The binder covered a surface of bacterial glutathione S-transferase formed by several loops and adjoining helices, where aromatic and methionine side chains lay among lysines.

Target sequence: MAIVLYHHPFSRAANTVWMLEEVGVEYELKFVDIMAGDQKKEEVTKLNPMGKLPLLVDGDTVVTESAAIGLYLADRYASGRLAPKLDDAARGTYFRWSLFAPSVIEPGSMAKAGNWEFRAGSAGWGNYDDMIATMESAISGRDFVLGKEFSMADVIFGGTIAYMLDFKMLEPRPSFTGYAKRVKARPAYAKSEARNKAVMDERGLKMPGA

Starting minibinder, 66 residues: DYLERLEDLEDGSSDDIMDLLFEIADAGELTSEIKKALYRIVVKKGEDDDPSSAKLFFVFIYIISF

In silico complex, binder last:
């Protein structure tokens, strides 16, 4: 039975397609029209009360949260290849950078973009300058966050950096642009981009400025 | 009305559009009609090589996706 991804190419589910291509499983895309608000309808909300994408169904298992989906897929379908084995100490760093993206980078970037008032000392995402410095430290002197070996953490963390660079949400320092180029060089990335573009073409959707 | 205010800002700054977008979202008024108007505005800014279009689109898809 194929994995089903509830998907829209303008949502974070676009990066989940890259996750699926990296693990190499068969999957179906189920289109959810987020412009019409279909993610807030019962078909989605009965599985995810947050009414958000991505939403992944693997048999009887339902996984939401983009990073959780990546970690699930890598452990289930690519253990030892895209995820360090359970007893490998590298799992500490692997989890660190996989969770940093949704827990710090995304809220910290939105707080900056929206000029939100908040107390950085009390907020889990801290201040913006510390976030940027920490992001750069994760990749300085190495090809990927775990060193020489690509992992699902690079799909999650690296996908966030690449996405932010594409949308001018991140200053294009050589460290970030070099890293984004390395993660985008994956054959699975190109396949995911083609798949997302095919959905856009089918639905008459265009990326602004593209 | 929000739609009228958004359309009045079409040629305005992306910061003003972004502020209105957050206001609409906070009010729970992000209707399909308003989403379509925002999408049209952002696509047009991209066609006119407005450097702010990518950032505005990022914020737009963030709000409608989450």
């Amino acid at each position: 039975m194929a994995i089903v991804l509830y998907h829209h190419p303008f949502s974070r589910a676009a990066n989940t397609v890259w996750m699926l291509e990296e693990v190499g499983v068969e999957y179906e895309l189920k289109f959810v029209d987020i412009m019409a608000g279909d993610q807030k309808k019962e078909e989605v909300t009965k599985l995810n009360p947050m009414g958000k994408l991505p939403l992944l169904v693997d048999g009887d298992t339902v996984v939401t949260e983009s990073a959780a989906i990546g970690l699930y897929l890598a452990d289930r379908y690519a253990s030892g290849r895209l995820a360090p084995k359970l007893d490998d100490a590298a799992r500490g760093t692997y989890f660190r950078w996989s969770l940093f993206a949704p827990s710090v980078i995304e809220p910290g970037s939105m707080a900056k973009a929206g000029n939100w008032e908040f107390r950085a000392g009390s907020a889990g995402w801290g201040n913006y300058d510390d976030m940027i410095a920490t992001m750069e430290s994760a990749i300085s002197g190495r090809d990927f966050v775990l060193g020489k070996e690509f992992s699902m953490a690079d799909v999650i963390f690296g996908g966030t950096i690449a996405y932010m660079l594409d949308f001018k949400m991140l200053e294009p320092r050589p460290s970030f642009t070099g890293y984004a180029k390395r993660v985008k060089a994956r054959p699975a990335y190109a396949k995911s981009e083609a798949r997302n573009k095919a959905v856009m073409d089918e639905r008459g959707l265009k990326m602004p400025g593209a | 009305d929000y739609l009228e205010r958004l359309e009045d800002l079409e040629d305005g700054s992306s910061d003003d559009i972004m502020d209105l977008l957050f206001e609409i979202a906070d009010a729970g008024e992000l209707t399909s009609e308003i989403k379509k108007a925002l999408y049209r505005i952002v696509v047009k800014k991209g066609e006119d090589d407005d450097p702010s279009s990518a950032k505005l689109f990022f914020v737009f898809i963030y709000i409608i996706s989450f």

All structures and effects described here were computed, and none was confirmed by experiment.

In the starting model, binder helix 4 ran across target F10, M110, Y163, F167 and M169. Helix 3 met the target loops around M35 and K206, while F22 of helix 2 rested against target M110 and G114. Each variant was made from, and compared with, the best design so far, called the template.

## Variant 1: V42A and S65A

When V42A and S65A were made in the binder, predicted binding went down. Binder V42 had rested on target P208, and S65 on target S11. Neither alanine could be placed reliably in the model, so the contacts offered no firm explanation. The starting design remained the template.

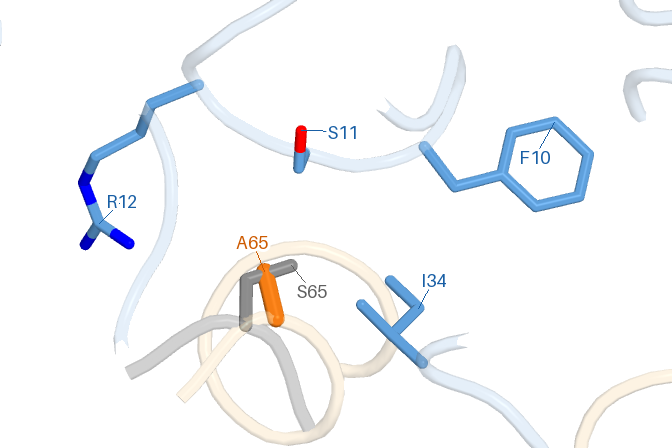
S65A near target F10, S11, R12 and I34, with the old side chain in gray, the new one in orange and target residues in blue. These views use one predicted model apiece and draw its polar contacts as dashes; a bond that most other predictions lack is treated as absent in the text.

## Variant 2: A54K and F58Y

With A54K and F58Y, the binder's modelled hold on the target became tighter. Binder K54 kept the alanine's contact with target F167 and also reached K168. Binder Y58 stayed against target Y163, F167 and M169 while exchanging M110 for M164. Broader coverage of this patch may have helped, although neither mutation was tested alone. Both were carried forward.

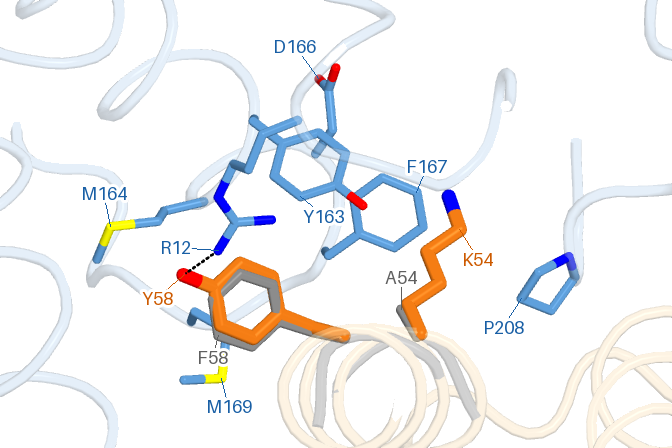
F58Y and A54K beside target Y163, M164, F167 and M169.

## Variant 3: F22I

Swapping in F22I left a weaker predicted binder. The ring of binder F22 had lain against target M110 and G114, whereas isoleucine only grazed G114. Helix 3 also lost packing against target K206 and P208. The shorter, branched side chain probably could not span the gap from helix 2, and F22 was kept.

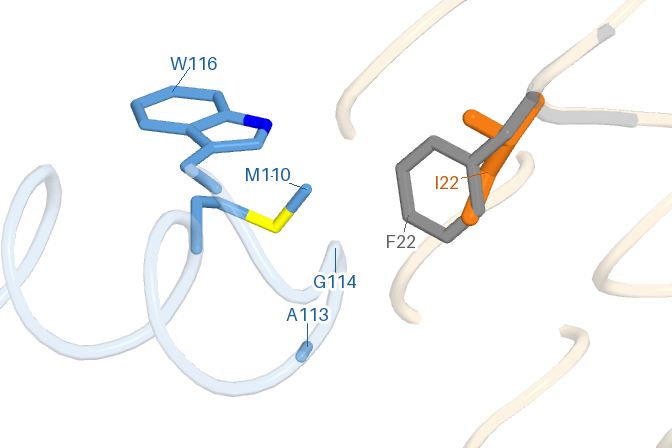
F22I facing target M110, A113, G114 and W116.

## Variant 4: Y58S and F60M

Against the target, Y58S with F60M made for an essentially unchanged binder in the prediction. Binder S58 gave up target M164 but still touched Y163, F167 and M169, and it formed a hydrogen bond to Y163. At binder position 60, methionine did not maintain the contact with target M35. The new bond may have offset the lost packing. Neither mutation was adopted.

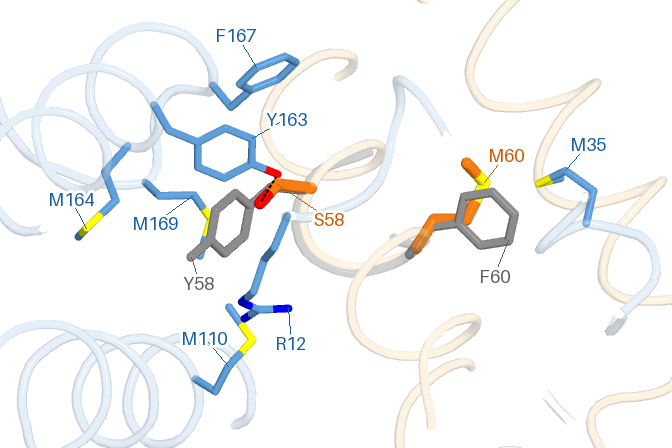
Y58S and F60M with target M35, Y163, M164, F167 and M169.

## Variant 5: K54S and K55Q

Computationally, the binder carrying K54S and K55Q bound less favorably than the template. Binder S54 touched target F167 but no longer reached K168. Binder Q55 stayed on target M169 and engaged K168 through packing and a hydrogen bond to its backbone, but the main-chain bond to target F167 disappeared. The new contacts apparently did not repay the old ones, and both lysines stayed.

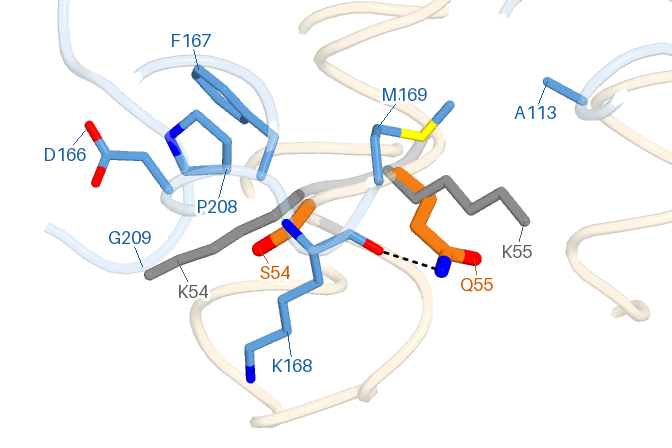
K55Q and K54S along target F167, K168 and M169.

## Variant 6: G46Q

The binder bearing G46Q was predicted to stick to the target less well than the template. Glutamine settled against target P208 and G209, which glycine had only brushed. Elsewhere, binder S32 regained a hydrogen bond to the target M35 backbone, but binder V43 left target K206 and binder I64 left M35. The added bulk may have shifted helix 3, and the mutation was dropped.

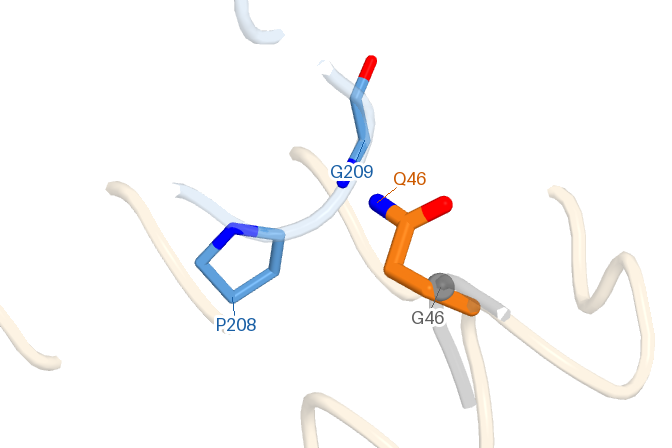
G46Q next to target P208 and G209.

## Variant 7: K54I and I61Y

Making K54I and I61Y sent predicted binding sharply down. Binder I61 had touched only target F10, while tyrosine added S11, Y163 and a hydrogen bond to the S11 backbone. However, binder I54 lacked the contact with target K168, and binder K55 lost its main-chain bond to target F167. The large ring may have displaced helix 4, though either mutation could have been responsible. The template stood.

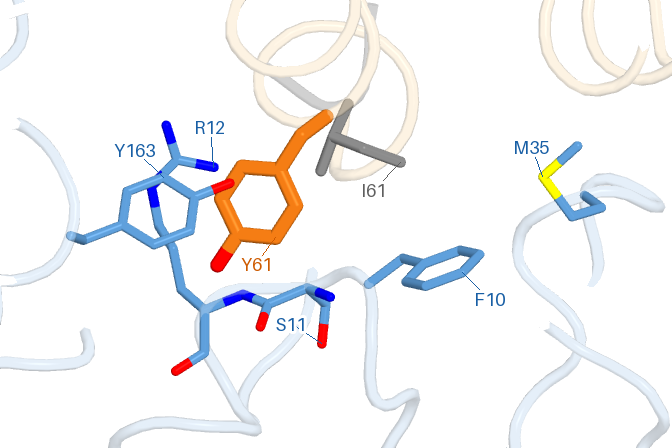
I61Y among target F10, S11, R12 and Y163.

## Variant 8: F60V

The effect of F60V was a much looser modelled hold on the target. Valine did not sustain the contact of binder F60 with target M35, and binder F57 came away from target F10. The M35 contact had also vanished in variant 4 at no net cost, so the wider disturbance around F10 may have mattered more. F60 was retained.

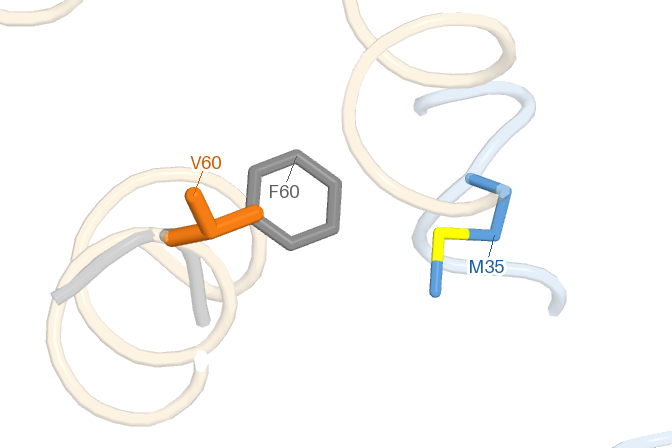
F60V opposite target M35.

## Variant 9: F57Y

With F57Y swapped in, the design ended up a weaker binder in the model. Binder F57 had sat among target F10, F167, M207 and P208, and tyrosine kept all of these except F10. Helix 3 also lost packing on target K206 and P208, although binder Y62 gained a hydrogen bond to target E106. The added hydroxyl seemed a poor match for this largely nonpolar pocket, and the template was unchanged.

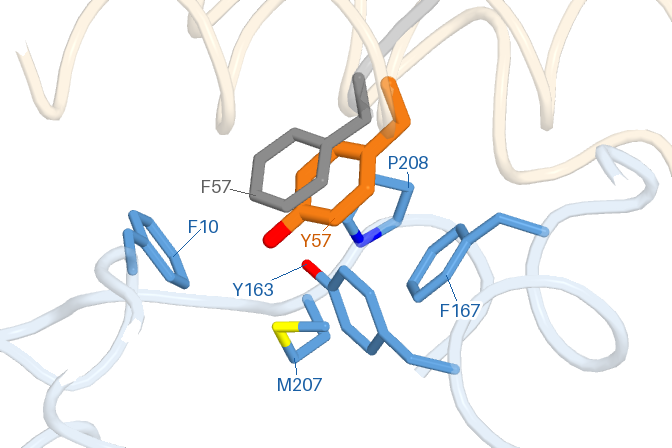
F57Y surrounded by target F10, Y163, F167, M207 and P208.

## Variant 10: I61S

I61S made for a better predicted binder against the target. Serine preserved the isoleucine's contact with target F10 and added a hydrogen bond to target Y163, while binder F22 extended to target A113. A small polar side chain plausibly satisfied the tyrosine hydroxyl without crowding the site. This variant became the template.

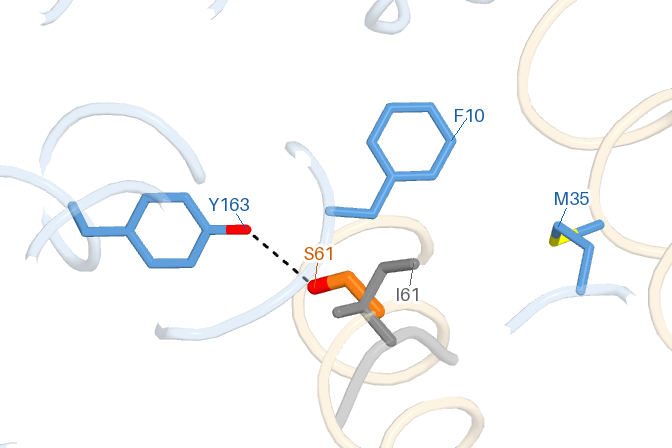
I61S with target F10, M35 and Y163.

## Variant 11: F57Y alongside S61

In the computation, the binder carrying F57Y bound unfavorably compared with the new template. Tyrosine again lost target F10 while keeping F167, M207 and P208. The salt bridge from binder E47 to target K206 also broke, as did the backbone hydrogen bond from binder I64 to target Q39. The same result on a second background pointed to the hydroxyl itself, and F57 stayed.

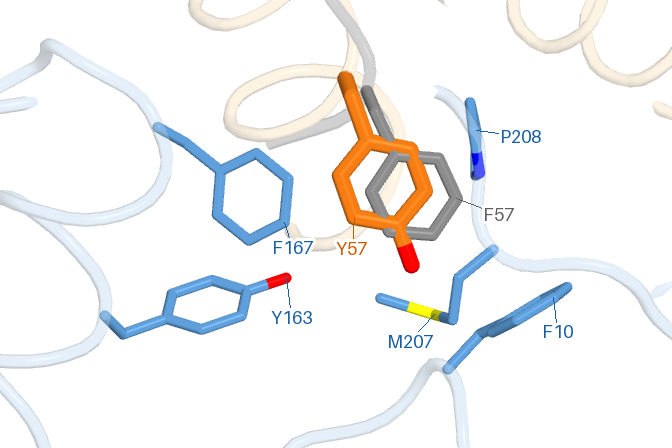
F57Y shown against target F10, Y163, F167, M207 and P208.

## Variant 12: K54Y and F57M

The binder bearing K54Y and F57M was expected to stick far less well than the template. Binder Y54 touched target F167 and K168 as lysine had, but binder M57 lost target F10 and M207, keeping only F167 and P208. The main-chain bond from binder K55 to target F167 was also lost. The contacts suggested an underfilled pocket, without ruling out a cost from K54Y. Both mutations were discarded.

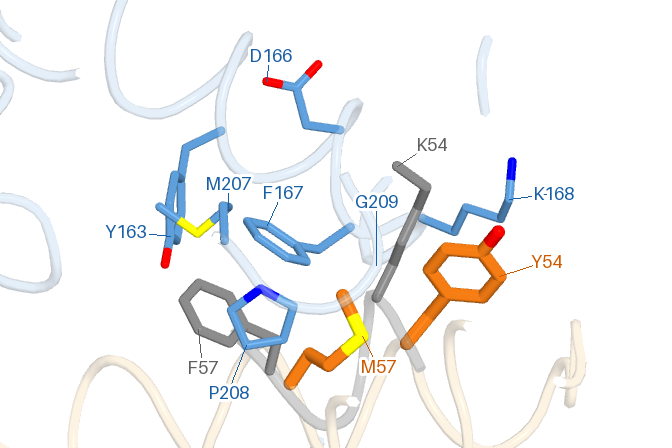
F57M and K54Y near target F167, K168, M207 and P208.

## Variant 13: K54T and I63L

When K54T and I63L were introduced, computed binding fell. Binder T54 stayed on target F167 and hydrogen-bonded to its backbone but lost K168. Binder I63 had skimmed target M110, and leucine found no lasting partner. As with serine and isoleucine at position 54, shorter reach may have contributed, but each of these came with a second mutation. The template was kept.

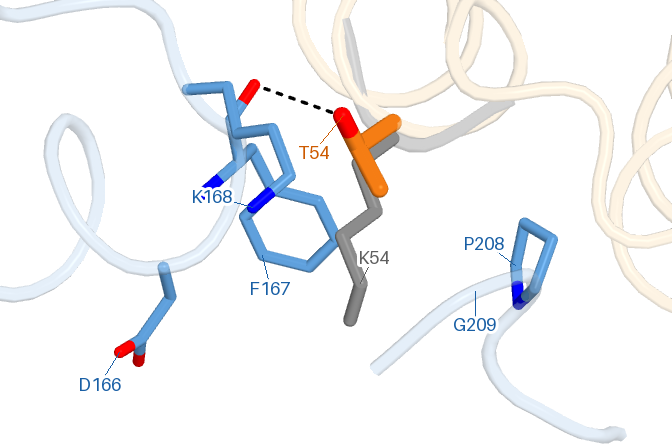
K54T beside target D166, F167 and K168.

## Variant 14: F66W

F66W left the binder's predicted hold neither tighter nor looser. Binder F66 had leaned on target K52 and made a backbone hydrogen bond to target K40, whereas tryptophan lay against target M110. The binder's last residue appeared free to trade one site for another at little cost. The mutation was not carried forward.

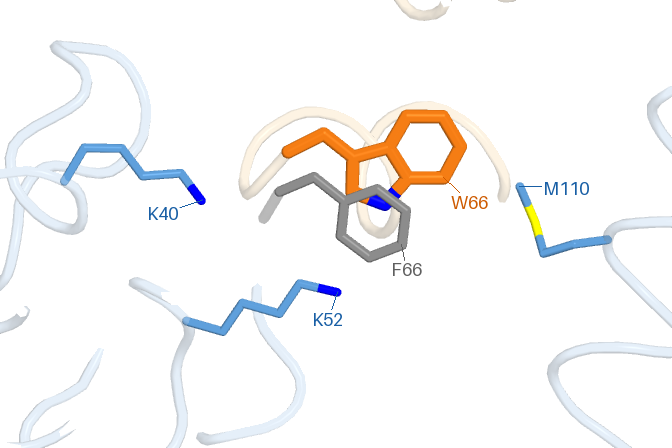
F66W with target K40, K52 and M110.

## Variant 15: S53Y and K55W

Swapping in S53Y and K55W gave a binder predicted to be weaker. Binder Y53 covered target P208 and G209, where serine had only just reached P208. Binder W55 preserved the main-chain bond to target F167 but lost the lysine's packing on M169. That loss, or bulk near target P208 and G209 as with G46Q, could have explained the result. Neither mutation was kept.

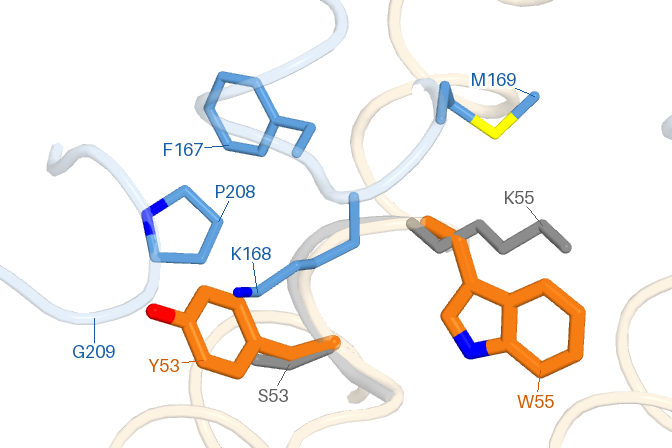
K55W and S53Y near target F167, M169, P208 and G209.

## Variant 16: Y62R

Against the target, Y62R made for a better binder in the model. Binder Y62 had touched only target M110. Arginine kept that contact, added target R12 and Y163, and made a backbone hydrogen bond to R12. Binder P51 and K55 also met target K168, while helix 3 lost some packing and its salt bridge to target K206. The long side chain's reach apparently outweighed its closeness to the like charge of R12. Y62R entered the template.

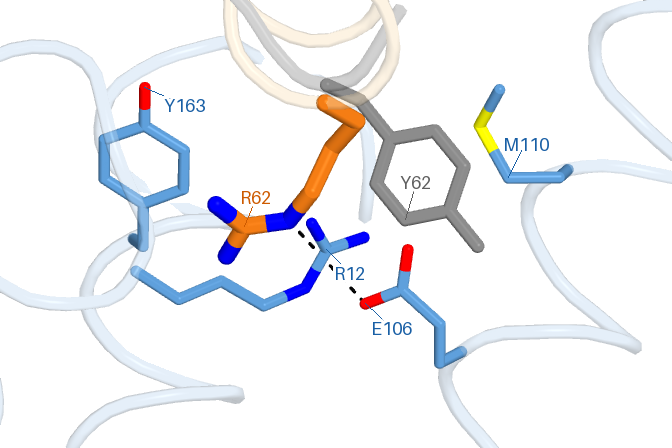
Y62R among target R12, E106, M110 and Y163.

## Variant 17: S32I and R62E

Computationally, the binder carrying S32I and R62E bound less favorably than the template. Binder E62 formed a salt bridge with target R12 and kept M110, but it lost Y163 and lay near the like charge of target E106. At binder position 32, a hydrogen bond to the target M35 backbone gave way to packing on A36. Either exchange may have cost more than the salt bridge returned, and the template was retained.

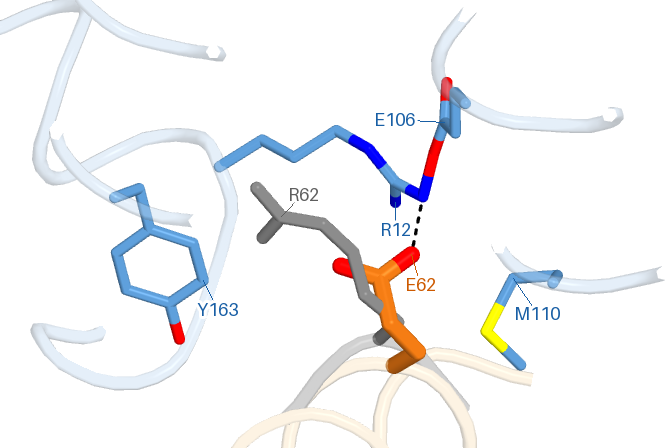
R62E with target R12, E106, M110 and Y163.

## Variant 18: F57W and F66Q

The binder bearing F57W and F66Q was predicted to stick better than the template. Binder W57 kept target F10, F167, M207 and P208 and added a hydrogen bond to Y163, consistent with an indole offering both a broad nonpolar face and a donor. Binder Q66 replaced packing on target K52 with a hydrogen bond, and its backbone bonded to target K40. Binder Y58 lost target F167, and binder R62 lost target M110 and its bond to R12. The gain could not be assigned to either mutation, and both were kept.

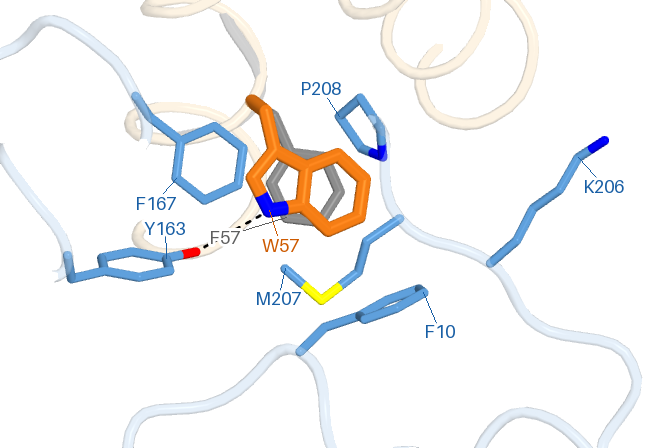
F57W amid target F10, Y163, F167, M207 and P208.

## Final design and target preferences

Variant 18 was the best design overall and was predicted to bind far better than the start. It carried A54K, F57W, F58Y, I61S, Y62R and F66Q.

Final sequence: DYLERLEDLEDGSSDDIMDLLFEIADAGELTSEIKKALYRIVVKKGEDDDPSSKKLWYVFSRIISQ

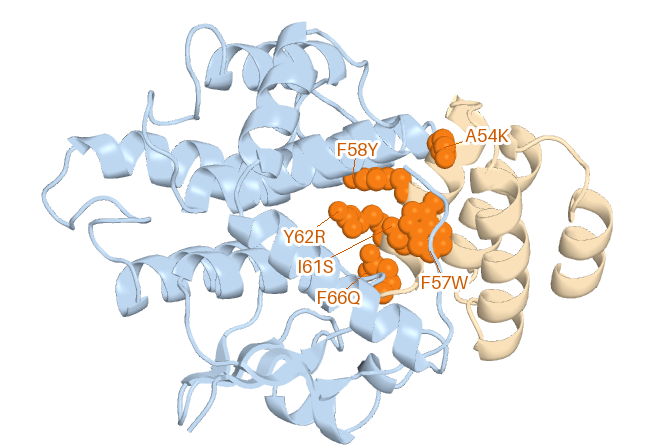
The final complex, with the target in pale blue, the binder in pale orange and side chains that differ from the start as orange spheres.

The predictions favored an interface carried by binder helix 4. Position 57 did best with phenylalanine or tryptophan filling the pocket of target F10, F167, M207 and P208. Position 61 favored a small hydrogen-bonding side chain facing target Y163, and position 62 a long arginine reaching target R12 and Y163. Binder K54, K55 and Y58 covered the target from Y163 to M169, although these positions were varied only in paired mutations. On the flanks, phenylalanine was preferred to isoleucine at binder position 22 and to valine at 60, while binder S32, K35 and Y39 hydrogen-bonded to the backbones of target loops. Binder position 66 accepted either an aromatic or a polar residue.

The predictions disfavored tyrosine at binder position 57 and any variant that parted this residue from target F10. Less certainly, they argued against methionine at 57, a large ring at 61, replacing the lysines at 54 and 55, and adding bulk at 46 or 53. A new hydrogen bond or salt bridge did not by itself ensure better predicted binding, and added polar contacts fared best where the central aromatic packing was preserved.